The surface this binder covered was a patch of strands and loops on a TfoX N-terminal domain-containing protein from a Thermoplasmata archaeon. Methionines and aromatic rings filled the middle of the patch, and lysines and an arginine lined its rim. All the structures here were modeled and all the effects on binding estimated from them, with nothing tested experimentally.

Target sequence: MKLYHEERMDPIREAFEADVLLMPDVFPRKMMGCPCYMAGNKMFATIEDDAIVITKLGEEDRETLMAEHDAGPFTHGTKVMSKWMKVPIEKEDDLDVILPFVVKSYEAAAKEYEAGR

Starting binder sequence: MTEQELLREAQRAFDEFGRTGSDESHRRLMRAARAYFKAAGNPKADSMDEDDLMFDIWAVMAELRERQ

Predicted structure:
Amino acid sequence: MKLYHEERMDPIREAFEADVLLMPDVFPRKMMGCPCYMAGNKMFATIEDDAIVITKLGEEDRETLMAEHDAGPFTHGTKVMSKWMKVPIEKEDDLDVILPFVVKSYEAAAKEYEAGR
Amino acid sequence: MTEQELLREAQRAFDEFGRTGSDESHRRLMRAARAYFKAAGNPKADSMDEDDLMFDIWAVMAELRERQ
């Protein structure tokens, strides 16, 4: 099944990348057709369907995303990855509200990357 | 099995899980990922939460693809 919808999501991806690629050691990759974003070799975000998936948040930030930004756990097939927050994005302006959470995920990933060097 | 053989099995399992999303493919991927990380020097691989394990193996697969 196709997991990345280029026509709908390429403008959102470009806006997202304009902010996140400015951070140190960020590398874009593709996995299963989806853009994913690495701090070094530690993933902190990916784009799937019509959403941004944020992968390295603590419990409090995950709860805030779920309560205030319609986030839910990421799923693939029948499997639920409860620590990965899938946040629906309808348009580029929606990114402003989630960017602080993306930065927190990046900071956690970057810290892990630096610790493993 | 060698670390490289375990990485190749993890890659096959990862591709299958990406294709199907089935419970069987997920179990295969979790087993393969634990075996790979254990051989690669992570003694906690057997006790890792599956979400954390999926994150880590996804990162390995992204890195592997970039080198190819």
């Amino acid at each position: 099944m196709k997991l990345y919808h280029e026509e709908r999501m390429d403008p959102i991806r470009e806006a997202f990348e304009a902010d996140v690629l400015l951070m140190p050691d960020v590398f874009p990759r593709k996995m299963m057709g989806c853009p994913c974003y690495m701090a070094g070799n530690k993933m902190f975000a990916t784009i799937e369907d019509d959403a941004i998936v944020i992968t390295k948040l603590g419990e409090e930030d995950r709860e805030t995303l779920m309560a205030e930004h319609d986030a839910g756990p990421f799923t693939h097939g029948t499997k639920v990855m409860s620590k990965w927050m899938k946040v629906p994005i309808e348009k580029e302006d929606d990114l402003d509200v989630i960017l602080p959470f993306v930065v927190k995920s990046y900071e956690a990933a970057a810290k892990e990357y630096e610790a493993g060097r | 099995m060698t670390e490289q053989e375990l990485l190749r099995e993890a890659q096959r399992a990862f591709d299958e899980f990406g294709r199907t999303g089935s419970d069987e493919s997920h179990r295969r991927l979790m087993r393969a990922a634990r075996a790979y990380f254990k051989a690669a020097g992570n003694p906690k691989a057997d006790s890792m939460d599956e979400d954390d394990l999926m994150f880590d193996i996804w990162a390995v697969m992204a890195e592997l693809r970039e080198r190819q």

We began with a helical minibinder of 68 residues. Its third helix lay across the patch, setting W58 against the target's M31, M32, M43, F74 and W84, while its first helix reached the target's H76. Each variant was built on the best design up to that point, which I'll call the current lead.

## Variant 1: G21N/A59L/E63S

The binder's G21 made a backbone-to-backbone hydrogen bond with the target's T78, A59 grazed the target's M38, N41 and M43, and E63 formed a salt bridge with the target's R29. In terms of predicted binding, G21N/A59L/E63S was a step backward from the starting design. The model could not place the variant reliably, so we had no contacts to tell us which mutation mattered.

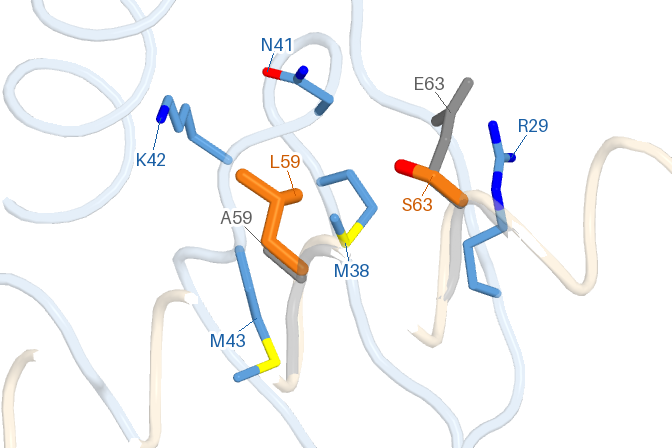
A59L and E63S are overlaid on the earlier pose near target R29, M38 and N41, with old side chains gray, new ones orange and target residues blue. Only one of the repeated predictions is pictured each time, with dashes for its possible hydrogen bonds; the discussion ignores those that don't recur across predictions.

## Variant 2: R65K

On the third helix, R65 rested against the target's M31. In this binder, R65K did not appreciably alter predicted binding. The lysine only brushed the target's K30, and the binder's M54 came away from the target's W84. Apparently the arginine's contact was dispensable.

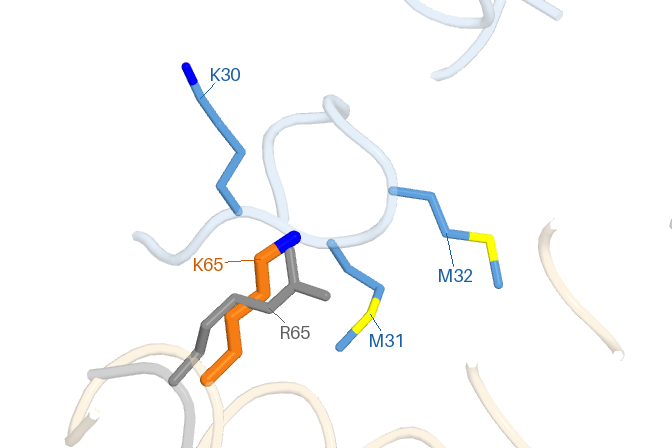
R65K is shown with target K30, M31 and M32.

## Variant 3: E63D

Here the binder's E63, paired with the target's R29, was shortened by a carbon. With E63D, computed binding stayed put. Aspartate still made the salt bridge, presumably because the flexible arginine could reach either acid.

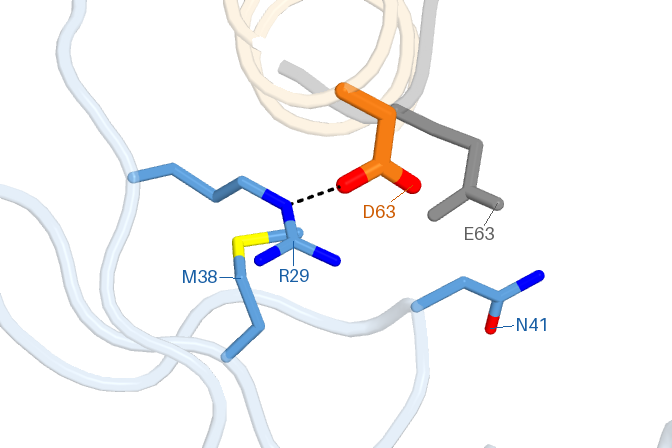
E63D is shown with target R29, M38 and N41.

## Variant 4: F17M

The binder's F17 lay against the target's H76, K79 and M81, and its backbone hydrogen-bonded to H76. For predicted binding, F17M was a step down from the current lead. No dependable pose emerged, so I can only suggest that a flexible chain was a poor substitute for a flat, rigid ring.

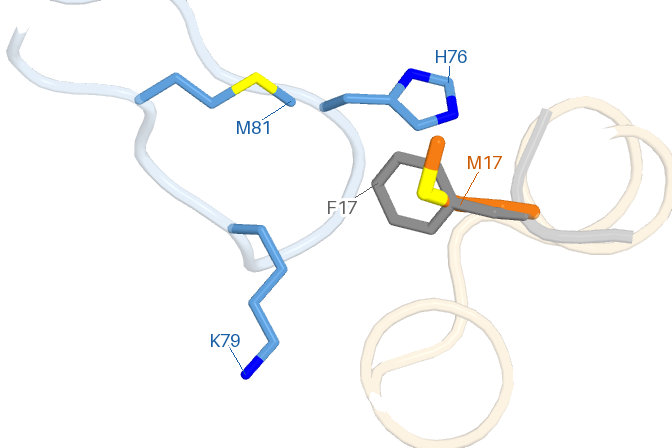
F17M is overlaid on the earlier pose beside target H76, K79 and M81.

## Variant 5: F55Y

The binder's F55 sat among the target's K42, M43, T55, K56 and W84. F55Y greatly boosted predicted binding, and this variant became the current lead.

Tyrosine kept most of that packing and added a hydrogen bond to the backbone of the target's M43. The site apparently offered both a greasy surface and an available backbone partner, and a ring tipped with a hydroxyl could use both.

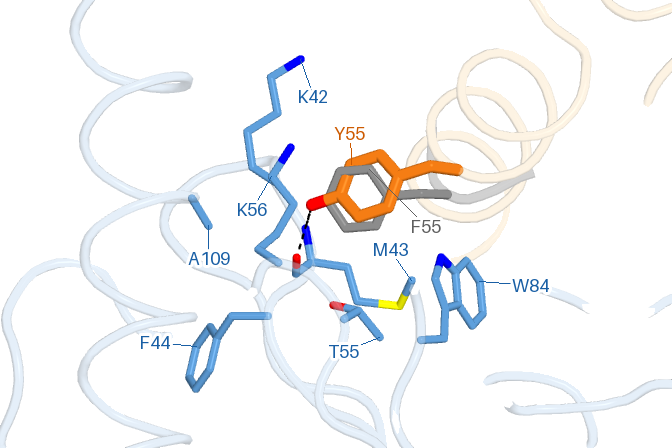
F55Y is shown with target M43, T55, K56 and W84.

## Variant 6: Y55E/E66P/R67Y

The binder's Y55 held the contacts we just saw, E66 leaned on the target's R29, and R67 had no steady partner. When Y55E/E66P/R67Y went in, computed binding went down.

Glutamate formed a salt bridge with the target's K56 but let go of M43 and T55. P66 scarcely reached R29, and the binder's E63 lost its bridge to that arginine. Y67 found the target's R13, E17, P28 and R29, evidently without making up the difference. Both the lost packing and a proline within a helix were plausible causes.

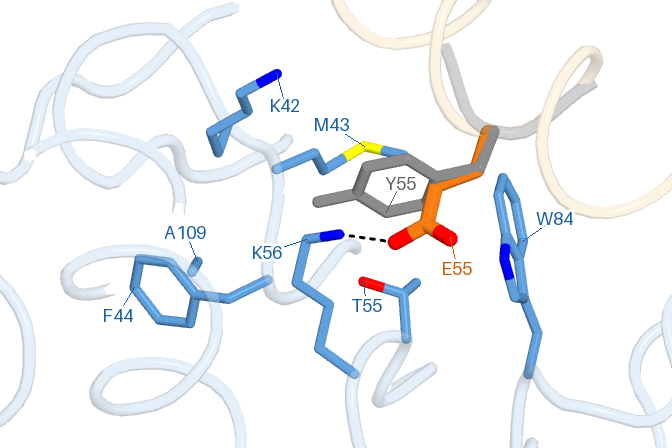
Y55E is shown with target M43, T55, K56 and W84.

## Variant 7: F17L

We returned to the binder's F17, seated against the target's H76, K79 and M81. In terms of predicted binding, F17L was a long step backward. Leucine packed only on H76, and the backbone hydrogen bonds from binder positions 17 and 18 to that histidine disappeared. Taken with the methionine result, this suggested that being hydrophobic was not enough, and that the ring's breadth helped seat the helix.

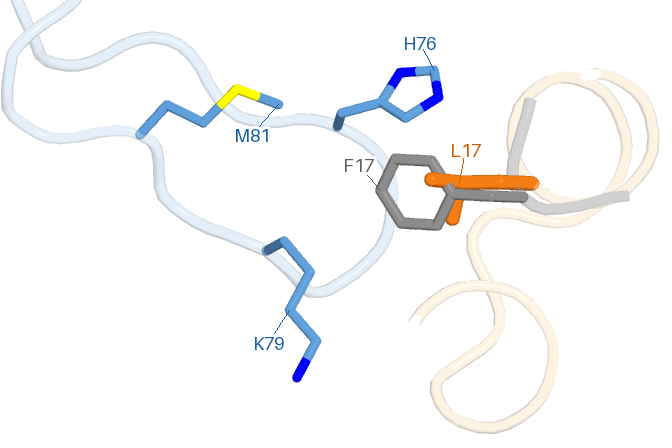
F17L is shown with target H76, K79 and M81.

## Variant 8: Q68R

The binder's C-terminal Q68 had no lasting contact with the target. Q68R left predicted binding essentially unaltered. Arginine found no partner either, as we might expect at a loose chain end.

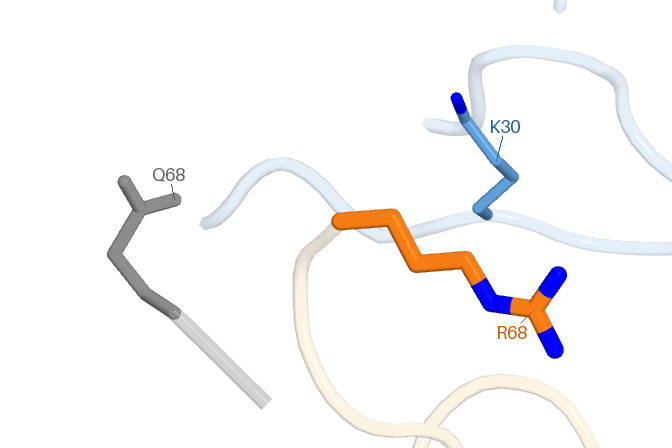
Q68R is shown near target K30, with the old binder overlaid on the new pose.

## Variant 9: F14L/G18W/E63Q

The binder's F14 covered the target's M31 and M32, the backbone of G18 hydrogen-bonded to the target's H76, and E63 paired with R29. With F14L/G18W/E63Q, computed binding stayed about where it was.

Tryptophan spread over the target's M32, F74, H76 and M81, but L14 retained only M32, and Q63 traded the salt bridge for a hydrogen bond to the target's N41. The binder's W58 also left the target's F74. Gains and losses may have canceled, and the lead was unchanged.

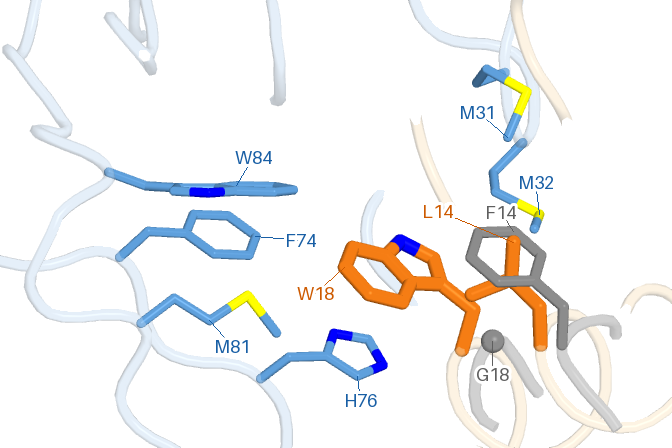
G18W and F14L are shown with target M31, M32, F74, H76 and M81.

## Variant 10: M61I

The binder's M61 packed against the target's M31. For predicted binding, M61I was a setback relative to the current lead. Isoleucine still touched M31, but the binder's G21 lost its hydrogen bonds to the target's T78, and W58 slipped off the target's F74. Branching close to the backbone may have nudged the whole binder out of position.

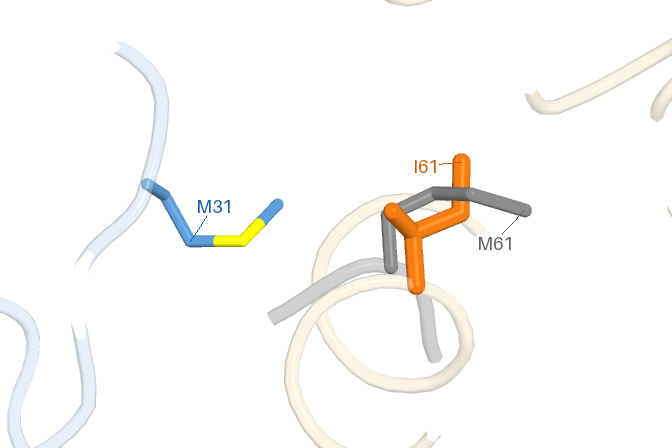
M61I is shown with target M31.

## Variant 11: D23P/Y55R/R67Q

The binder's D23 hydrogen-bonded to the target's T78 and paired with K79, Y55 bonded to the backbone of the target's M43, and R67 was unengaged. D23P/Y55R/R67Q boosted predicted binding by a large margin, and all three mutations were carried forward.

Arginine packed on the target's M43, T55, K56 and W84 and hydrogen-bonded to the backbone of T55, despite the like charge of K56 nearby. Its long stem and polar tip may have done the same double duty as tyrosine. P23 only grazed T78 and Q67 stayed free, while the binder's D49 and D51 gained contacts along the target's M81 to K83. Because the mutations arrived together, I can't credit any one of them.

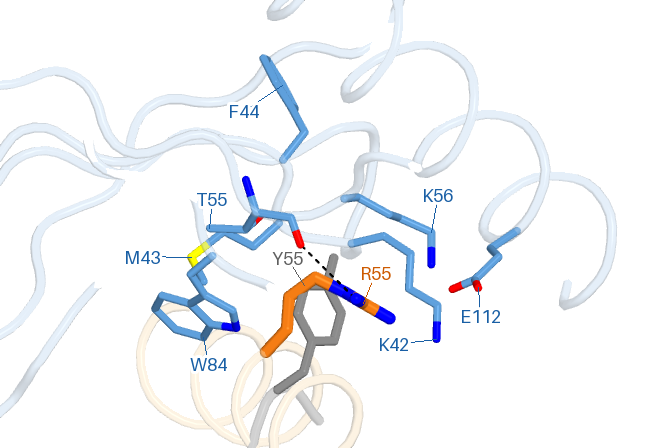
Y55R is shown with target M43, T55, K56, W84 and E112.

## Variant 12: D51Y

The binder's D51 nestled against the target's M81 and K83, hydrogen-bonded to the backbone of S82 and K83, and used its own backbone to bond with W84. When D51Y was made, computed binding went down sharply. The variant had no trustworthy pose. A small carboxylate is well suited to accepting hydrogen bonds from a loop's backbone, and a bulky ring probably could not take over that job.

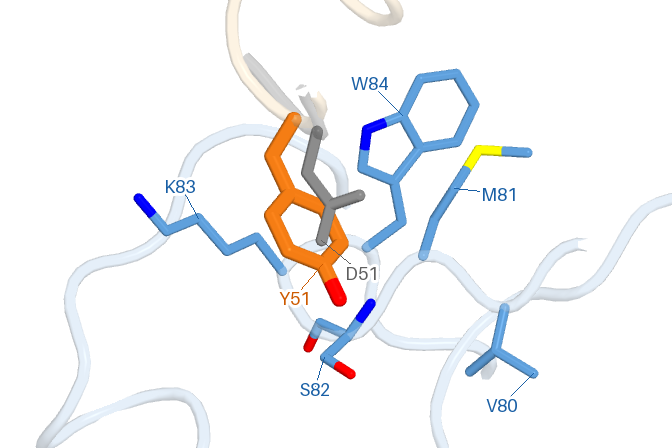
D51Y is overlaid on the earlier pose beside target M81, S82, K83 and W84.

## Variant 13: F14W/R55S/E66A

The binder's F14 lay on the target's M31 and M32, R55 stretched across M43, T55, K56 and W84, and E66 rested on R29. In terms of predicted binding, F14W/R55S/E66A was a step backward. W14 and A66 kept their predecessors' partners, whereas serine reached only W84. That made the short side chain at binder position 55 the likeliest cause, though it was not tested alone.

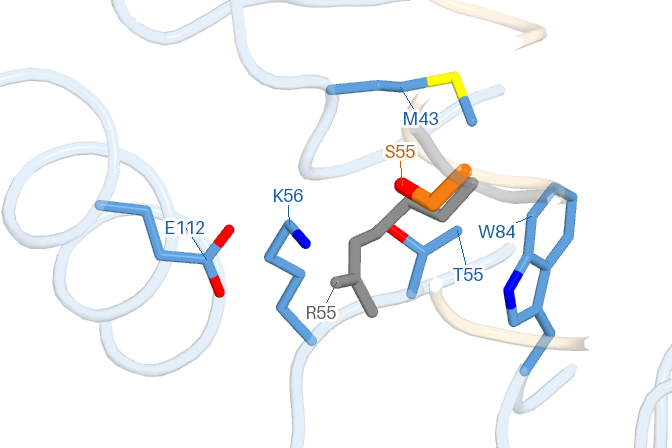
R55S is shown with target M43, T55, K56 and W84.

## Variant 14: D51E/D52N/M54F

These binder residues all faced one stretch of the target: D51 held the backbone around S82, D52 paired with K83, and M54 packed on M81 and W84. D51E/D52N/M54F greatly reduced predicted binding, and the model found no convincing arrangement. A longer acid, a lost charge and a bulkier side chain could each have upset a close fit.

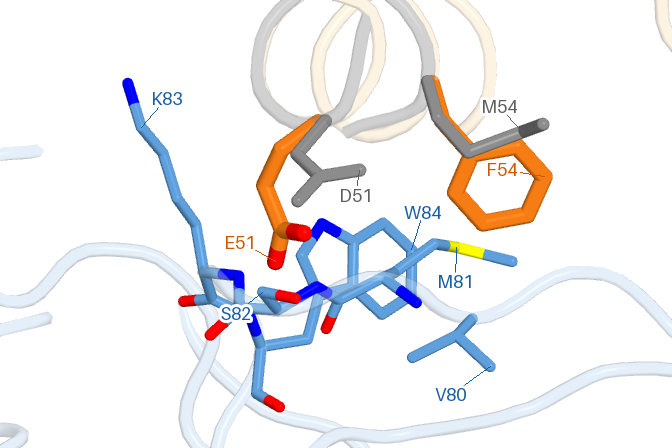
D51E and M54F are overlaid on the earlier pose beside target M81, S82, K83 and W84.

## Variant 15: G18E

The binder's G18 met the target only through a backbone hydrogen bond to H76. With G18E, computed binding went up, and this variant became the current lead. Glutamate kept that bond and added packing against the target's M32. No salt bridge appeared, so the benefit probably came from covering the methionine, and perhaps from steadying the helix, which glycine does poorly.

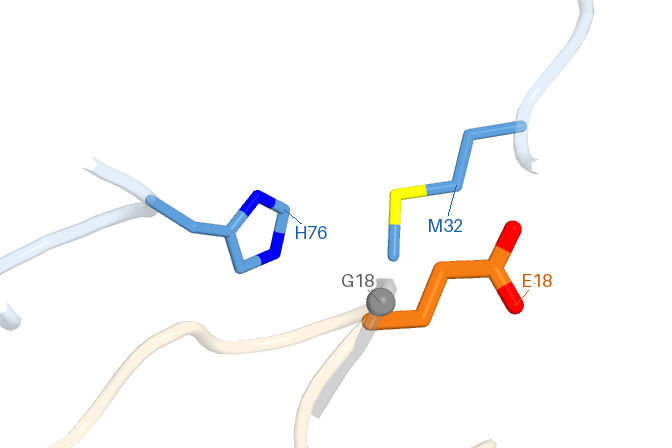
G18E is shown with target M32 and H76.

## Variant 16: M61L

By now the binder's M61 only skimmed the target's M31. For predicted binding, M61L was neither a gain nor a loss. Leucine made the same light contact. It may have been tolerated because it suits a helix better than isoleucine, although those two mutations were made in different leads.

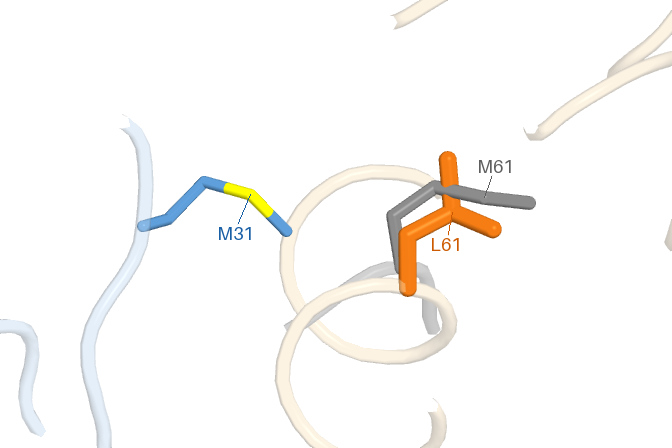
M61L is shown with target M31.

## Variant 17: F14R/P23A/E66K

The binder's F14 covered the target's M31 and M32, P23 grazed T78, and E66 lay against R29. In this binder, F14R/P23A/E66K severely reduced predicted binding. We had no reliable pose to inspect. Putting a charge on the methionines could have been costly, as could putting a lysine beside the target's arginine, and this variant could not separate the possibilities.

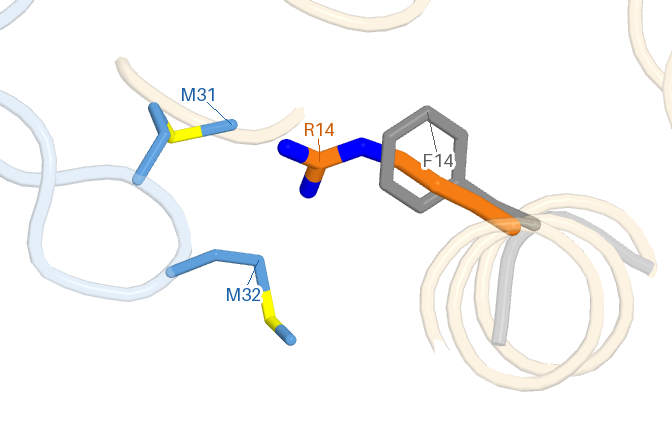
F14R is shown with target M31 and M32.

## Variant 18: P23L

The binder's P23, on the second helix, made only glancing contact with the target's T78. When P23L went in, computed binding stayed put. Leucine touched T78 just as lightly, which suggested that this edge position did not specifically need proline.

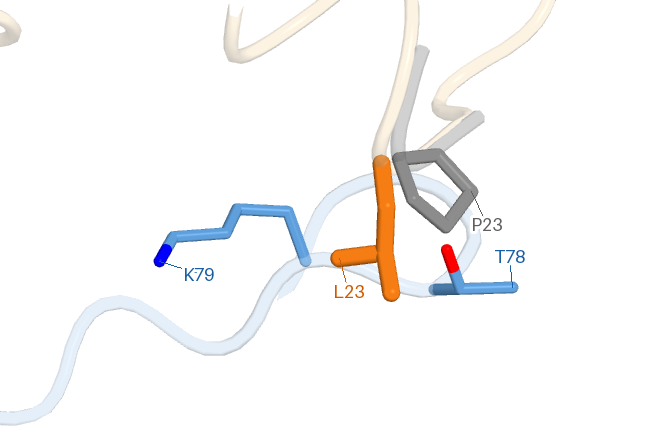
P23L is shown with target T78 and K79.

## Variant 19: F17A/E18K/R55K

The binder's F17 packed on the target's H76 and K79, E18 on M32, and R55 on M43 and its neighbors. In terms of predicted binding, F17A/E18K/R55K was a large step backward.

Alanine hardly reached H76, and neither A17 nor K18 kept a backbone bond to it. K55 still bonded to the backbone of the target's T55 but left M43, and the binder's W58 lost the target's M32. Removing the ring at position 17 fit the earlier losses there, though both lysines may have contributed.

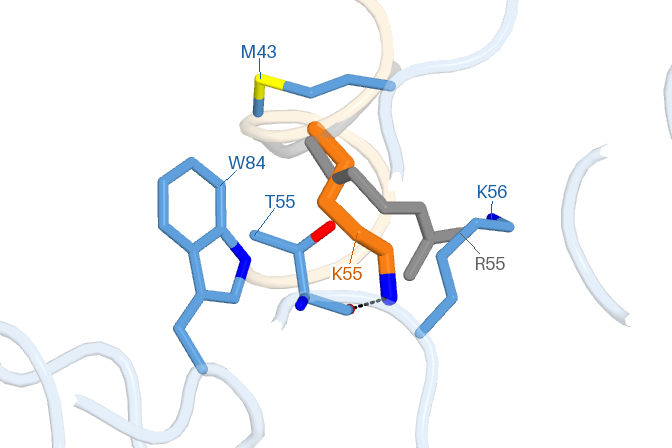
R55K is shown with target M43, T55, K56 and W84.

## What the predictions favored

The best design overall was variant 15, which differed from the start by G18E/D23P/F55R/R67Q. It had a confidently modeled interface and was predicted to bind far better than the starting binder.

Final binder sequence: MTEQELLREAQRAFDEFERTGSPESHRRLMRAARAYFKAAGNPKADSMDEDDLMRDIWAVMAELREQQ

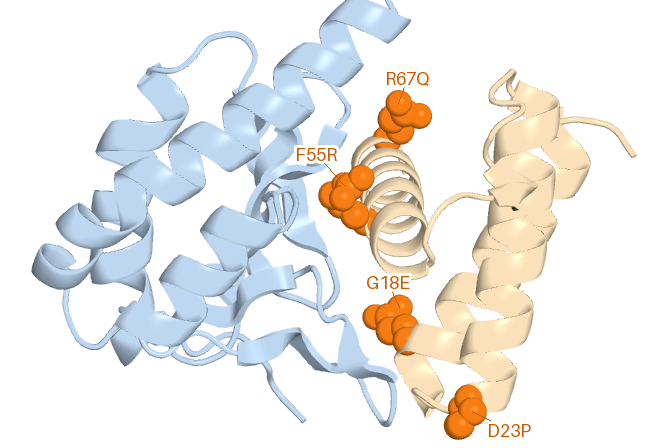
The whole final complex is shown with the target pale blue, the binder pale orange and the side chains that differ from the start as orange spheres.

So what did this target want? The predictions favored hydrophobic cover for its central methionines, supplied by the binder's F14 and W58, although W58 itself was never varied. They favored phenylalanine at binder position 17, against the target's H76, and glutamate over glycine at 18, reaching the target's M32. At binder position 55, they favored a large side chain that could both pack on the target's M43 and W84 and hydrogen-bond to its backbone, as tyrosine and arginine did. At 51, they favored keeping aspartate against the target's S82 and K83, with the binder's D49 and D52 pairing with that lysine.

Binder positions 23, 63, 65 and 68 tolerated the single mutations tried. The predictions argued against losing the ring at 17, adding bulk at 51 and placing isoleucine at 61. Less firmly, since other mutations came along, they also argued against short side chains at 55 and positive charge at 14 or 66.